The target is a sigma-70 family RNA polymerase sigma factor from Cyanophyceae.

Target sequence: MERIDELRLKLEKYSDRTPKDELLCQLILNICSLSRDSPQRRRLMNRLLQQLQRLPKLLKSSHLFYYEAVNKTWEWLDNNLHNFDPRLSPIQDSLLIWINCHLKYRIYDLYAKKNQNIFPLDLEFLERSGFYNDCLDAQIEQIERQEKQALAREIAKYFDRDPEQKLRRCHPQNRPDCNCQFIVQRLFFQPSPEKMATIARQLNINTQTIRSFWKRKGLSKVQAIARQIAQKNSDVMSG

Starting binder: MDEEKLAGMSPEERREYLAEEAERRAYEKLERGEKLTKEEFEDLVLYVAANILLPESNFVDLLVYPDQF

A model of the two together, with the target as the first chain:
């Protein structure tokens, strides 16, 4: 089955059949069916971006890096729209969750590079002169992303197993259920975001108590362990 | 600060509202490209966890490379 046929089926499944959802579905399918070089594709892509910019749940900020991050996100969307995997109705919400996730990542990446006095070269602005797979700066960015992802997986595995119980032993006095393993799993490793108030209700503990513990001991303990894993990972690679 | 919103809250609700406002302000400070204090970074961590559906690599920056913020 071709990728466009799978996309069509998923769009039909998750559309709420409102005019806005149907317009978005139509634009996505038509864009993905056209040649990358087509002027018609560019016109349809511009129309899709105009619709997305009007959606109220699109992440907004007045910060300077916001517009650079938005431009990078639109370029990424232009190259990746065919990979859209709707999982929620309506389609506008599925699309915005996907887009906002990447936009937030771009904002954080730009801030991290700026604090290190790094100005990223965005080679996705290069012309389509057959430059799909071999742009040096795009390859470097991909390698760096893959290395972070590999480290993230090692940290997640260690936090889940907690083989030396360092996370489970770090907790407020007389509350071993309110330990760093439980907290970090709910903050970082679940598909839905959780607030400290939500975690406190699950544990039947005062929210101020869990916030104070996290600030005083919890975050620093979690960071120390994550740094040890990163250092061990770096030592293996250099050896 | 919006005193009308605060006046209608219990003490616990007020503390949580103010904590969440501090988290939002830390995120806004980051968006402006400003360096965060230690307390502001701690607030940022909670904002990101609760409000941002980001790839797993983002927690690497928060946990392993906090000096970037």
């Amino acid at each position: 089955m071709e990728r466009i046929d799978e996309l069509r089926l998923k769009l039909e499944k998750y559309s709420d059949r409102t005019p806005k959802d149907e317009l978005l579905c139509q634009l996505i399918l038509n864009i993905c069916s056209l040649s990358r070089d087509s002027p018609q594709r560019r016109r349809l892509m511009n129309r899709l971006l105009q619709q997305l910019q009007r959606l109220p749940k699109l992440l907004k900020s007045s910060h300077l890096f916001y517009y650079e991050a938005v431009n990078k996100t639109w370029e990424w969307l232009d190259n990746n729209l065919h990979n859209f995997d709707p999982r929620l109705s309506p389609i506008q919400d599925s699309l915005l969750i996907w887009i906002n996730c990447h936009l937030k990542y771009r904002i954080y990446d730009l801030y991290a590079k700026k604090n290190q006095n790094i100005f990223p070269l965005d080679l996705e602005f290069l012309e389509r002169s057959g430059f799909y797979n071999d742009c040096l700066d795009a390859q470097i960015e991909q390698i760096e992303r893959q290395e972070k992802q590999a480290l993230a997986r090692e940290i997640a595995k260690y936090f889940d197993r907690d083989p030396e119980q360092k996370l489970r032993r770090c907790h407020p006095q007389n509350r071993p259920d309110c330990n760093c393993q439980f907290i970090v799993q709910r903050l970082f490793f679940q598909p839905s975001p959780e607030k400290m108030a939500t975690i406190a209700r699950q544990l039947n503990i005062n929210t101020q108590t869990i916030r104070s513990f996290w600030k005083r001991k919890g975050l620093s303990k979690v960071q120390a362990i994550a740094r040890q894993i990163a250092q061990k990972n770096s030592d293996v690679m250099s050896g | 600060m919006d005193e009308e919103k605060l006046a209608g809250m219990s003490p616990e609700e007020r503390r949580e509202y103010l904590a969440e406002e501090a988290e939002r302000r830390a995120y806004e400070k980051l968006e402006r490209g400003e360096k965060l204090t230690k307390e502001e970074f701690e607030d940022l961590v909670l904002y990101v966890a609760a409000n941002i559906l980001l790839p797993e690599s983002n927690f690497v920056d928060l946990l392993v490379y906090p000096d970037q913020f």

All structures here were modeled, so every effect on binding is a prediction rather than a measurement.

## Candidate 1: R32→D/L46→R

The binder's R32 had no steady partner, while L46, in helix 3, lay against the target's L187, M196 and W214. Together, the edits sharply decreased predicted affinity. No reliable binding arrangement emerged. A charged arginine probably suited that hydrophobic patch poorly, though the charge reversal at 32 may also have mattered.

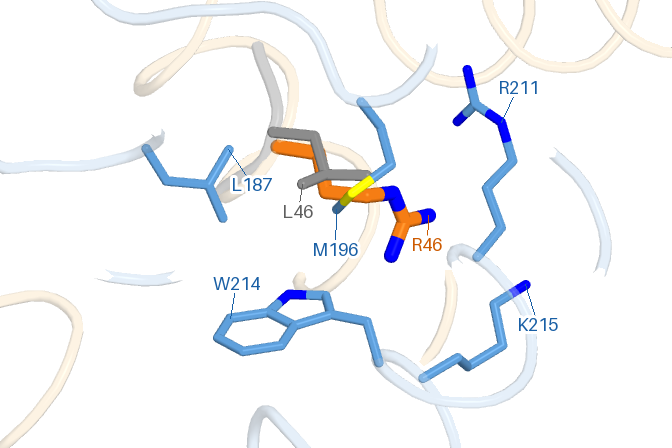
L46→R near target L187, M196 and W214, with the old side chain gray, the new one orange and target residues blue. These views use one predicted model apiece and draw its polar contacts as dashes; the text goes by what most predictions agree on, which may be fewer bonds.

## Candidate 2: A49→I/D61→Q

In the starting binder, A49 rested on target L187, and D61 formed a salt bridge with target K148. Following these edits, the modeled complex was much less stable. The binder's placement became uncertain. Isoleucine may have crowded a space sized for alanine, and neutral glutamine could not preserve the charge pairing.

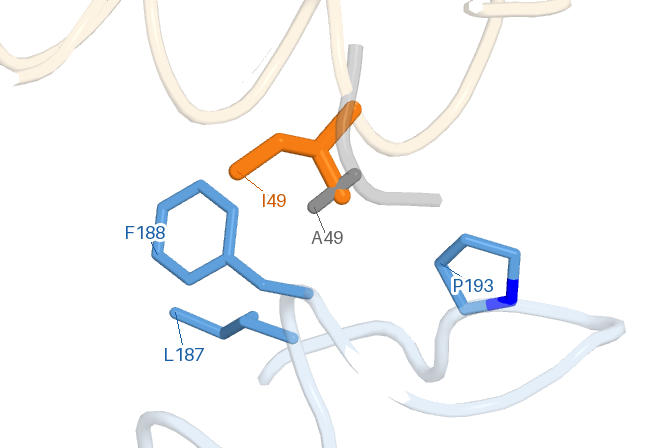
A49→I beside target L187, F188 and P193.

## Candidate 3: A50→K/L63→S

The binder's A50 touched target K195, and L63, in helix 4, nestled among target F159, F188 and V222. The variant was predicted to bind far less avidly than the best design so far. It found no convincing position. Plausibly, lysine repelled K195, serine left a hydrophobic pocket underfilled, or both.

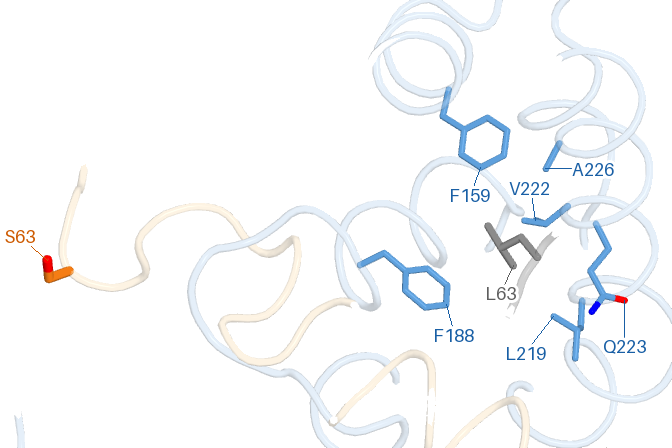
L63→S overlaid on the earlier pose, near target F159, F188 and V222.

## Candidate 4: L30→A/D43→Q

Binder L30 made no regular contact with the target, and D43 only grazed target K215. Predicted binding deteriorated greatly. The binder docked differently, with A30 against target P193 and Q43 lacking a consistent partner. The modest original contacts did not explain so large an effect.

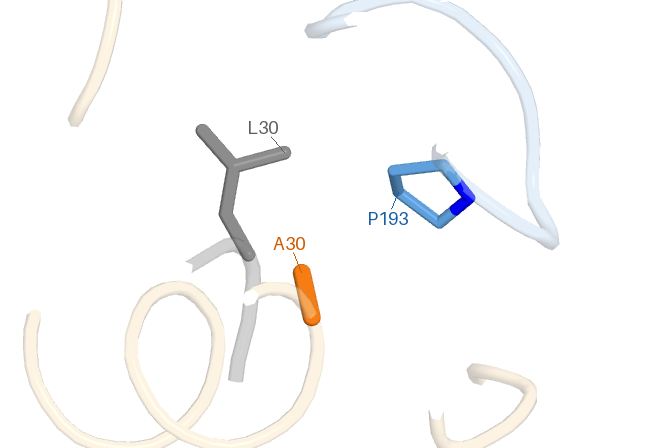
L30→A near target P193, with the old binder overlaid on the new pose.

## Candidate 5: E56→R/F59→Y

Both residues sat in binder helix 4, E56 against target A152 and F59 against A152, I155, F188 and F189. The pair greatly lowered computed affinity. The model could not place the binder dependably. Arginine may have been repelled by the target's nearby R153, while tyrosine brought a hydroxyl to a largely nonpolar site.

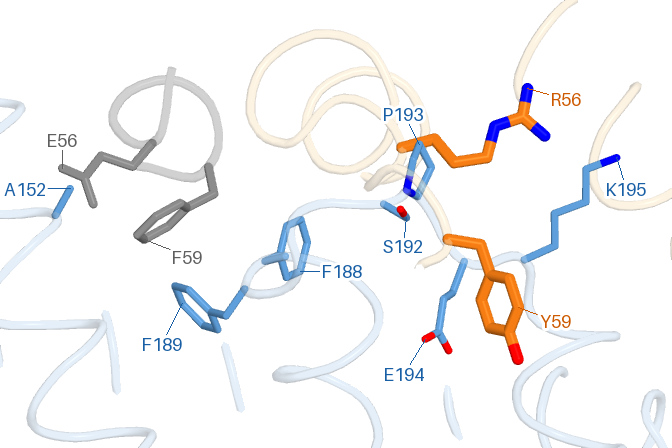
F59→Y and E56→R overlaid on the earlier pose, near target A152, F188 and F189.

## Candidate 6: L30→V/Q68→D

Neither L30 in binder helix 2 nor Q68 in its tail engaged the target steadily. After the edits, the complex was predicted to be far less stable. No clear docking remained, and the contacts offered no explanation. Both candidates that shortened L30 had fared badly, hinting at a role in the binder's fold, but each carried another edit.

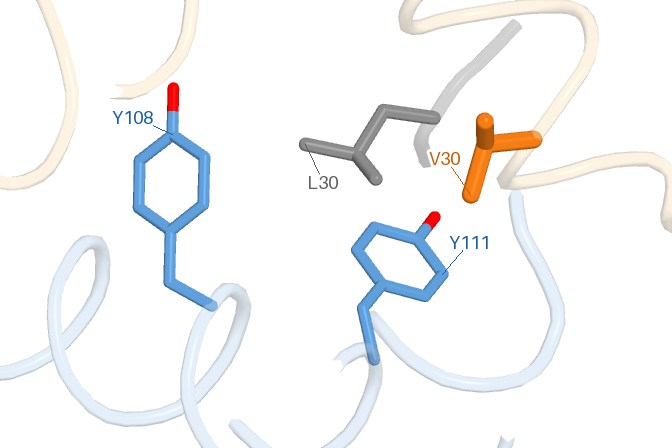
L30→V overlaid on the earlier pose, near target Y108 and Y111.

## Candidate 7: F41→S/L46→I

In binder helix 3, F41 brushed target L219 and Q223, while L46 occupied the patch formed by L187, M196 and W214. This variant was expected to bind much less avidly than the best design so far.

The binder shifted. I46 kept M196 and W214 but lost L187, and S41 had no lasting contact. Binder E20 also lost its salt bridge to target K195, and binder L54 left target Y105. With arginine and isoleucine both appearing in weaker designs, position 46 may have needed leucine's shape as well as its hydrophobicity, although removing the F41 ring could have contributed here.

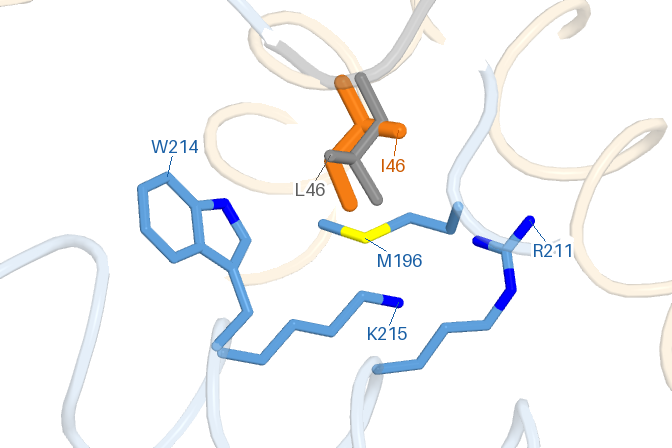
L46→I near target M196 and W214, with the old binder overlaid on the new pose.

## Candidate 8: E31→L/Y65→L

Binder E31 had no stable target partner, and Y65, just beyond helix 4, skimmed target L151. Computed binding fell off steeply. The binder's position was unresolved, for reasons these sparse contacts did not reveal.

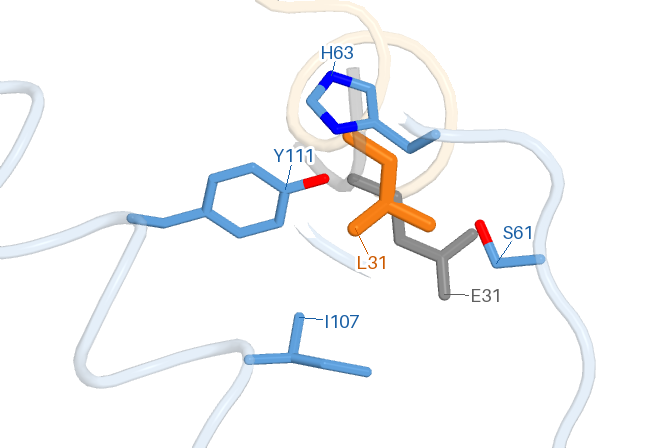
E31→L overlaid on the earlier pose, near target H63, I107 and Y111.

## Candidate 9: E56→Q/L62→K

Binder E56 leaned on target A152, and L62 made a backbone hydrogen bond to target Q223. These edits cut predicted affinity substantially. No trustworthy arrangement was found. Lysine could in principle retain a backbone bond, so the likelier costs were its charge, the loss of leucine's nonpolar surface, or the missing acid at 56, which candidate 5 also lacked.

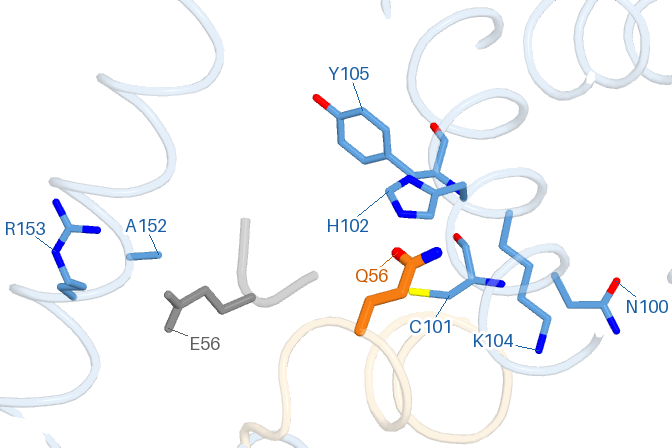
E56→Q overlaid on the earlier pose, with target residues including A152 and R153.

## Candidate 10: E12→D/F69→I

Binder E12, in helix 2, and the terminal F69 both lacked persistent target contacts. With these edits, the computed complex was far less stable. The binder had no well-defined position, which the contacts could not account for. The starting sequence remained the best design so far.

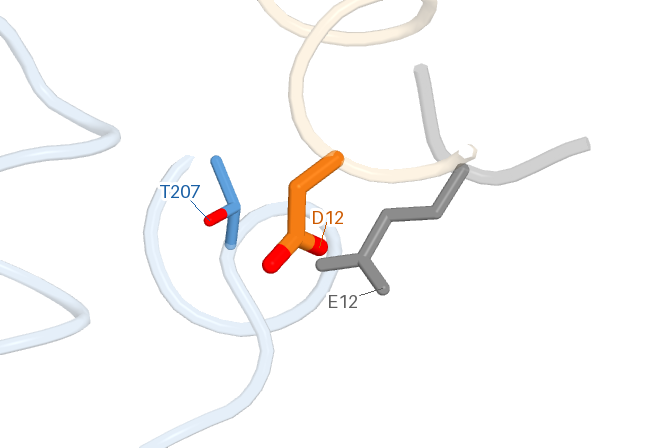
E12→D overlaid on the earlier pose, near target T207.

## Candidate 11: L53→P/L54→D

These leucines lay in the binder's loop between helices 3 and 4, L53 touching target P193 and L54 touching target Y105. The variant was predicted to bind more avidly than the best design so far, and both edits were carried forward.

Neither new residue held a steady contact. The binder shifted, with A50 leaving target K195 and P66 leaving target R227. The gain was therefore probably indirect. Proline restricts the backbone and aspartate suits exposed turns, so the loop may have presented helix 4 more favorably.

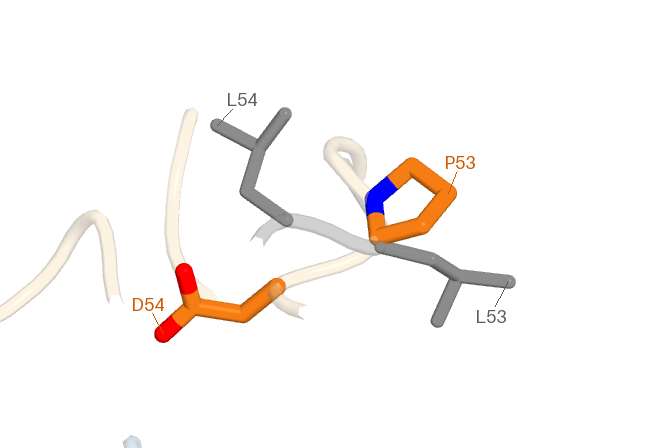
L53→P and L54→D with the old binder overlaid on the new pose and no target residue close enough to draw.

## Candidate 12: L63→N/Y65→R

In the design with the new loop, binder L63 contacted target F159, V222 and A226, while Y65 just reached target L151. Modeled binding deteriorated severely. The variant could not be positioned reliably. Like serine earlier, asparagine put a polar group in a hydrophobic pocket, a likely penalty, though R65 may have shared responsibility.

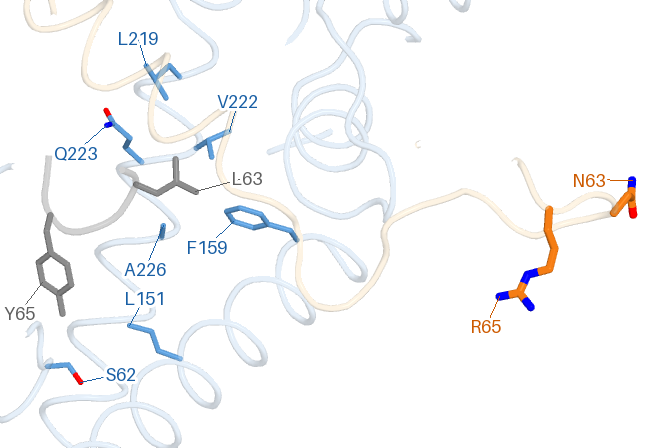
L63→N and Y65→R overlaid on the earlier pose, near target L151, F159, V222 and A226.

## Candidate 13: E16→N/L63→F

Binder E16, in helix 2, touched target A197 and formed a salt bridge with target R211. L63 still sat against target F159, V222 and A226. The edits increased predicted affinity, and both joined the best design so far.

N16 hydrogen-bonded to R211, and F63 spread across target F188, W214, L219, V222 and Q223. As the binder shifted, its V45 met target F188, A50 regained K195 and D54 hydrogen-bonded to Q149, while F59 left A152. A larger aromatic side chain plausibly filled the pocket better, consistent with the poor showing of the polar variants at 63. Its contribution could not be separated from that of N16, however.

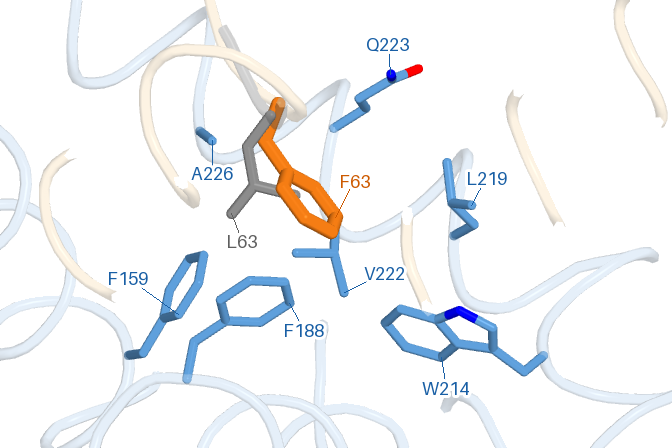
L63→F among target F188, W214, L219, V222 and Q223.

## Candidate 14: E23→Y/F59→M

Binder E23 formed a salt bridge with target R211. F59 was by now enclosed by target I155, F159, V184, F188, F189, V222 and A226. Following these edits, the predicted complex was much less stable.

Y23 hydrogen-bonded to target D109 instead, and M59 reached only A152, I155 and F189. In the shifted pose, binder F63 picked up target F159, but the binder's A50, D54 and P55 lost K195, Q149 and F188, respectively. Flexible methionine probably filled the pocket less well than the ring had, and losing the salt bridge may have added to the cost.

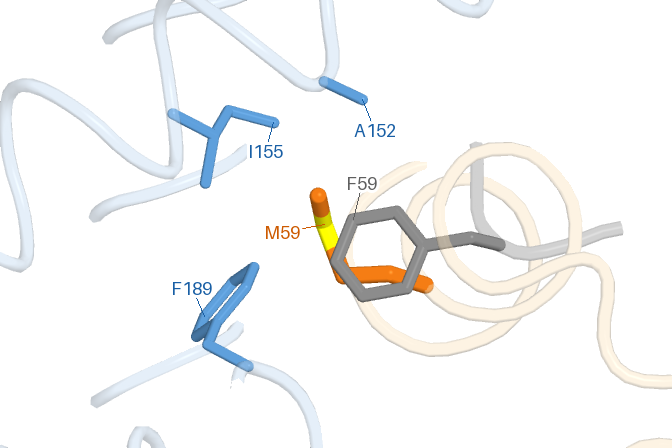
F59→M near target A152, I155 and F189, with the old binder overlaid on the new pose.

## Candidate 15: N16→Y/F59→Y

Binder N16 hydrogen-bonded to target R211, and F59 occupied the same hydrophobic enclosure. This variant was expected to bind far less avidly than the best design so far.

Y16 rested on target T207 rather than bonding to R211. Y59 hydrogen-bonded to the backbone of target A152 and touched I155, F188 and F189, but no longer F159, V184, V222 or A226. Binder F63 gained target F159 and V184, while the binder's A19, E42 and D54 lost R211, L219 and Q149, respectively. The hydroxyl may have held the ring out of the pocket's depths, which would also fit candidate 5, although tyrosine was never tested alone.

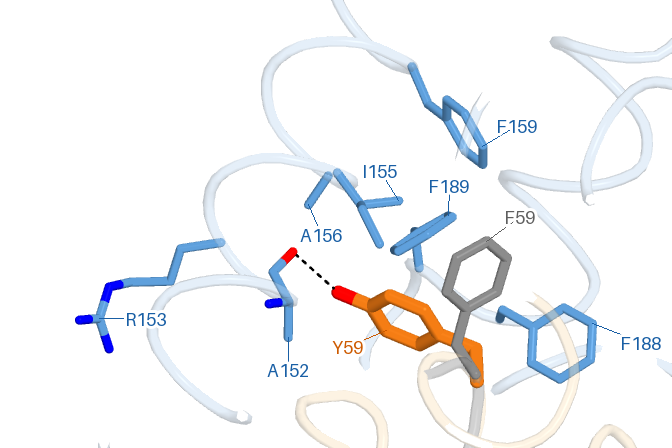
F59→Y near target A152, I155, F188 and F189.

## What the predictions favor

The best design overall was candidate 13, carrying E16→N/L53→P/L54→D/L63→F. It had a confidently modeled interface and was predicted to bind far better than the starting binder.

Final binder: MDEEKLAGMSPEERRNYLAEEAERRAYEKLERGEKLTKEEFEDLVLYVAANIPDPESNFVDLFVYPDQF

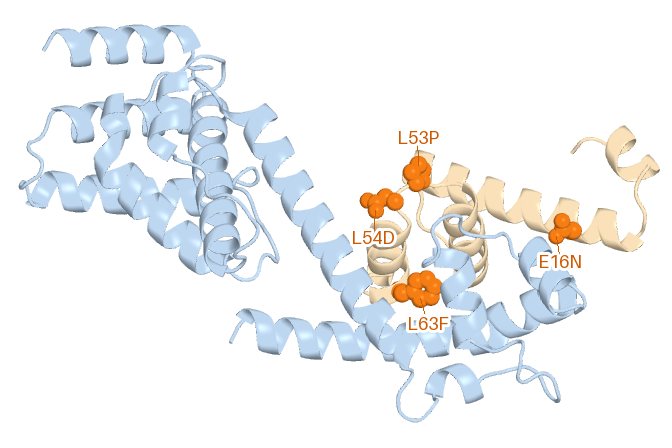
The whole final complex, with the target pale blue, the binder pale orange and side chains that differ from the start shown as orange spheres.

The predictions favored a hydrophobic core, with phenylalanines at binder positions 59 and 63 filling the target's surface around I155, F159, F188, F189, W214 and V222. Beside them, helix 3 supplied leucine at 46 for the target's L187, M196 and W214, valine at 45, and small alanines at 49 and 50.

Around that core, the models favored acidic or hydrogen-bonding partners for the target's basic residues. Binder N16 and E23 met target R211, D43 met K215, E56 met R153, and D61 met K148. In the loop, proline and aspartate at 53 and 54 were preferred to the original leucines.

The predictions argued against polar residues at 63, tyrosine or methionine at 59, arginine or isoleucine at 46, added positive charge near the basic rim, and removal of the acids facing it. Because every edit came in a pair, these individual preferences remain inferences. Even residues with no steady target contact could not be assumed free to change.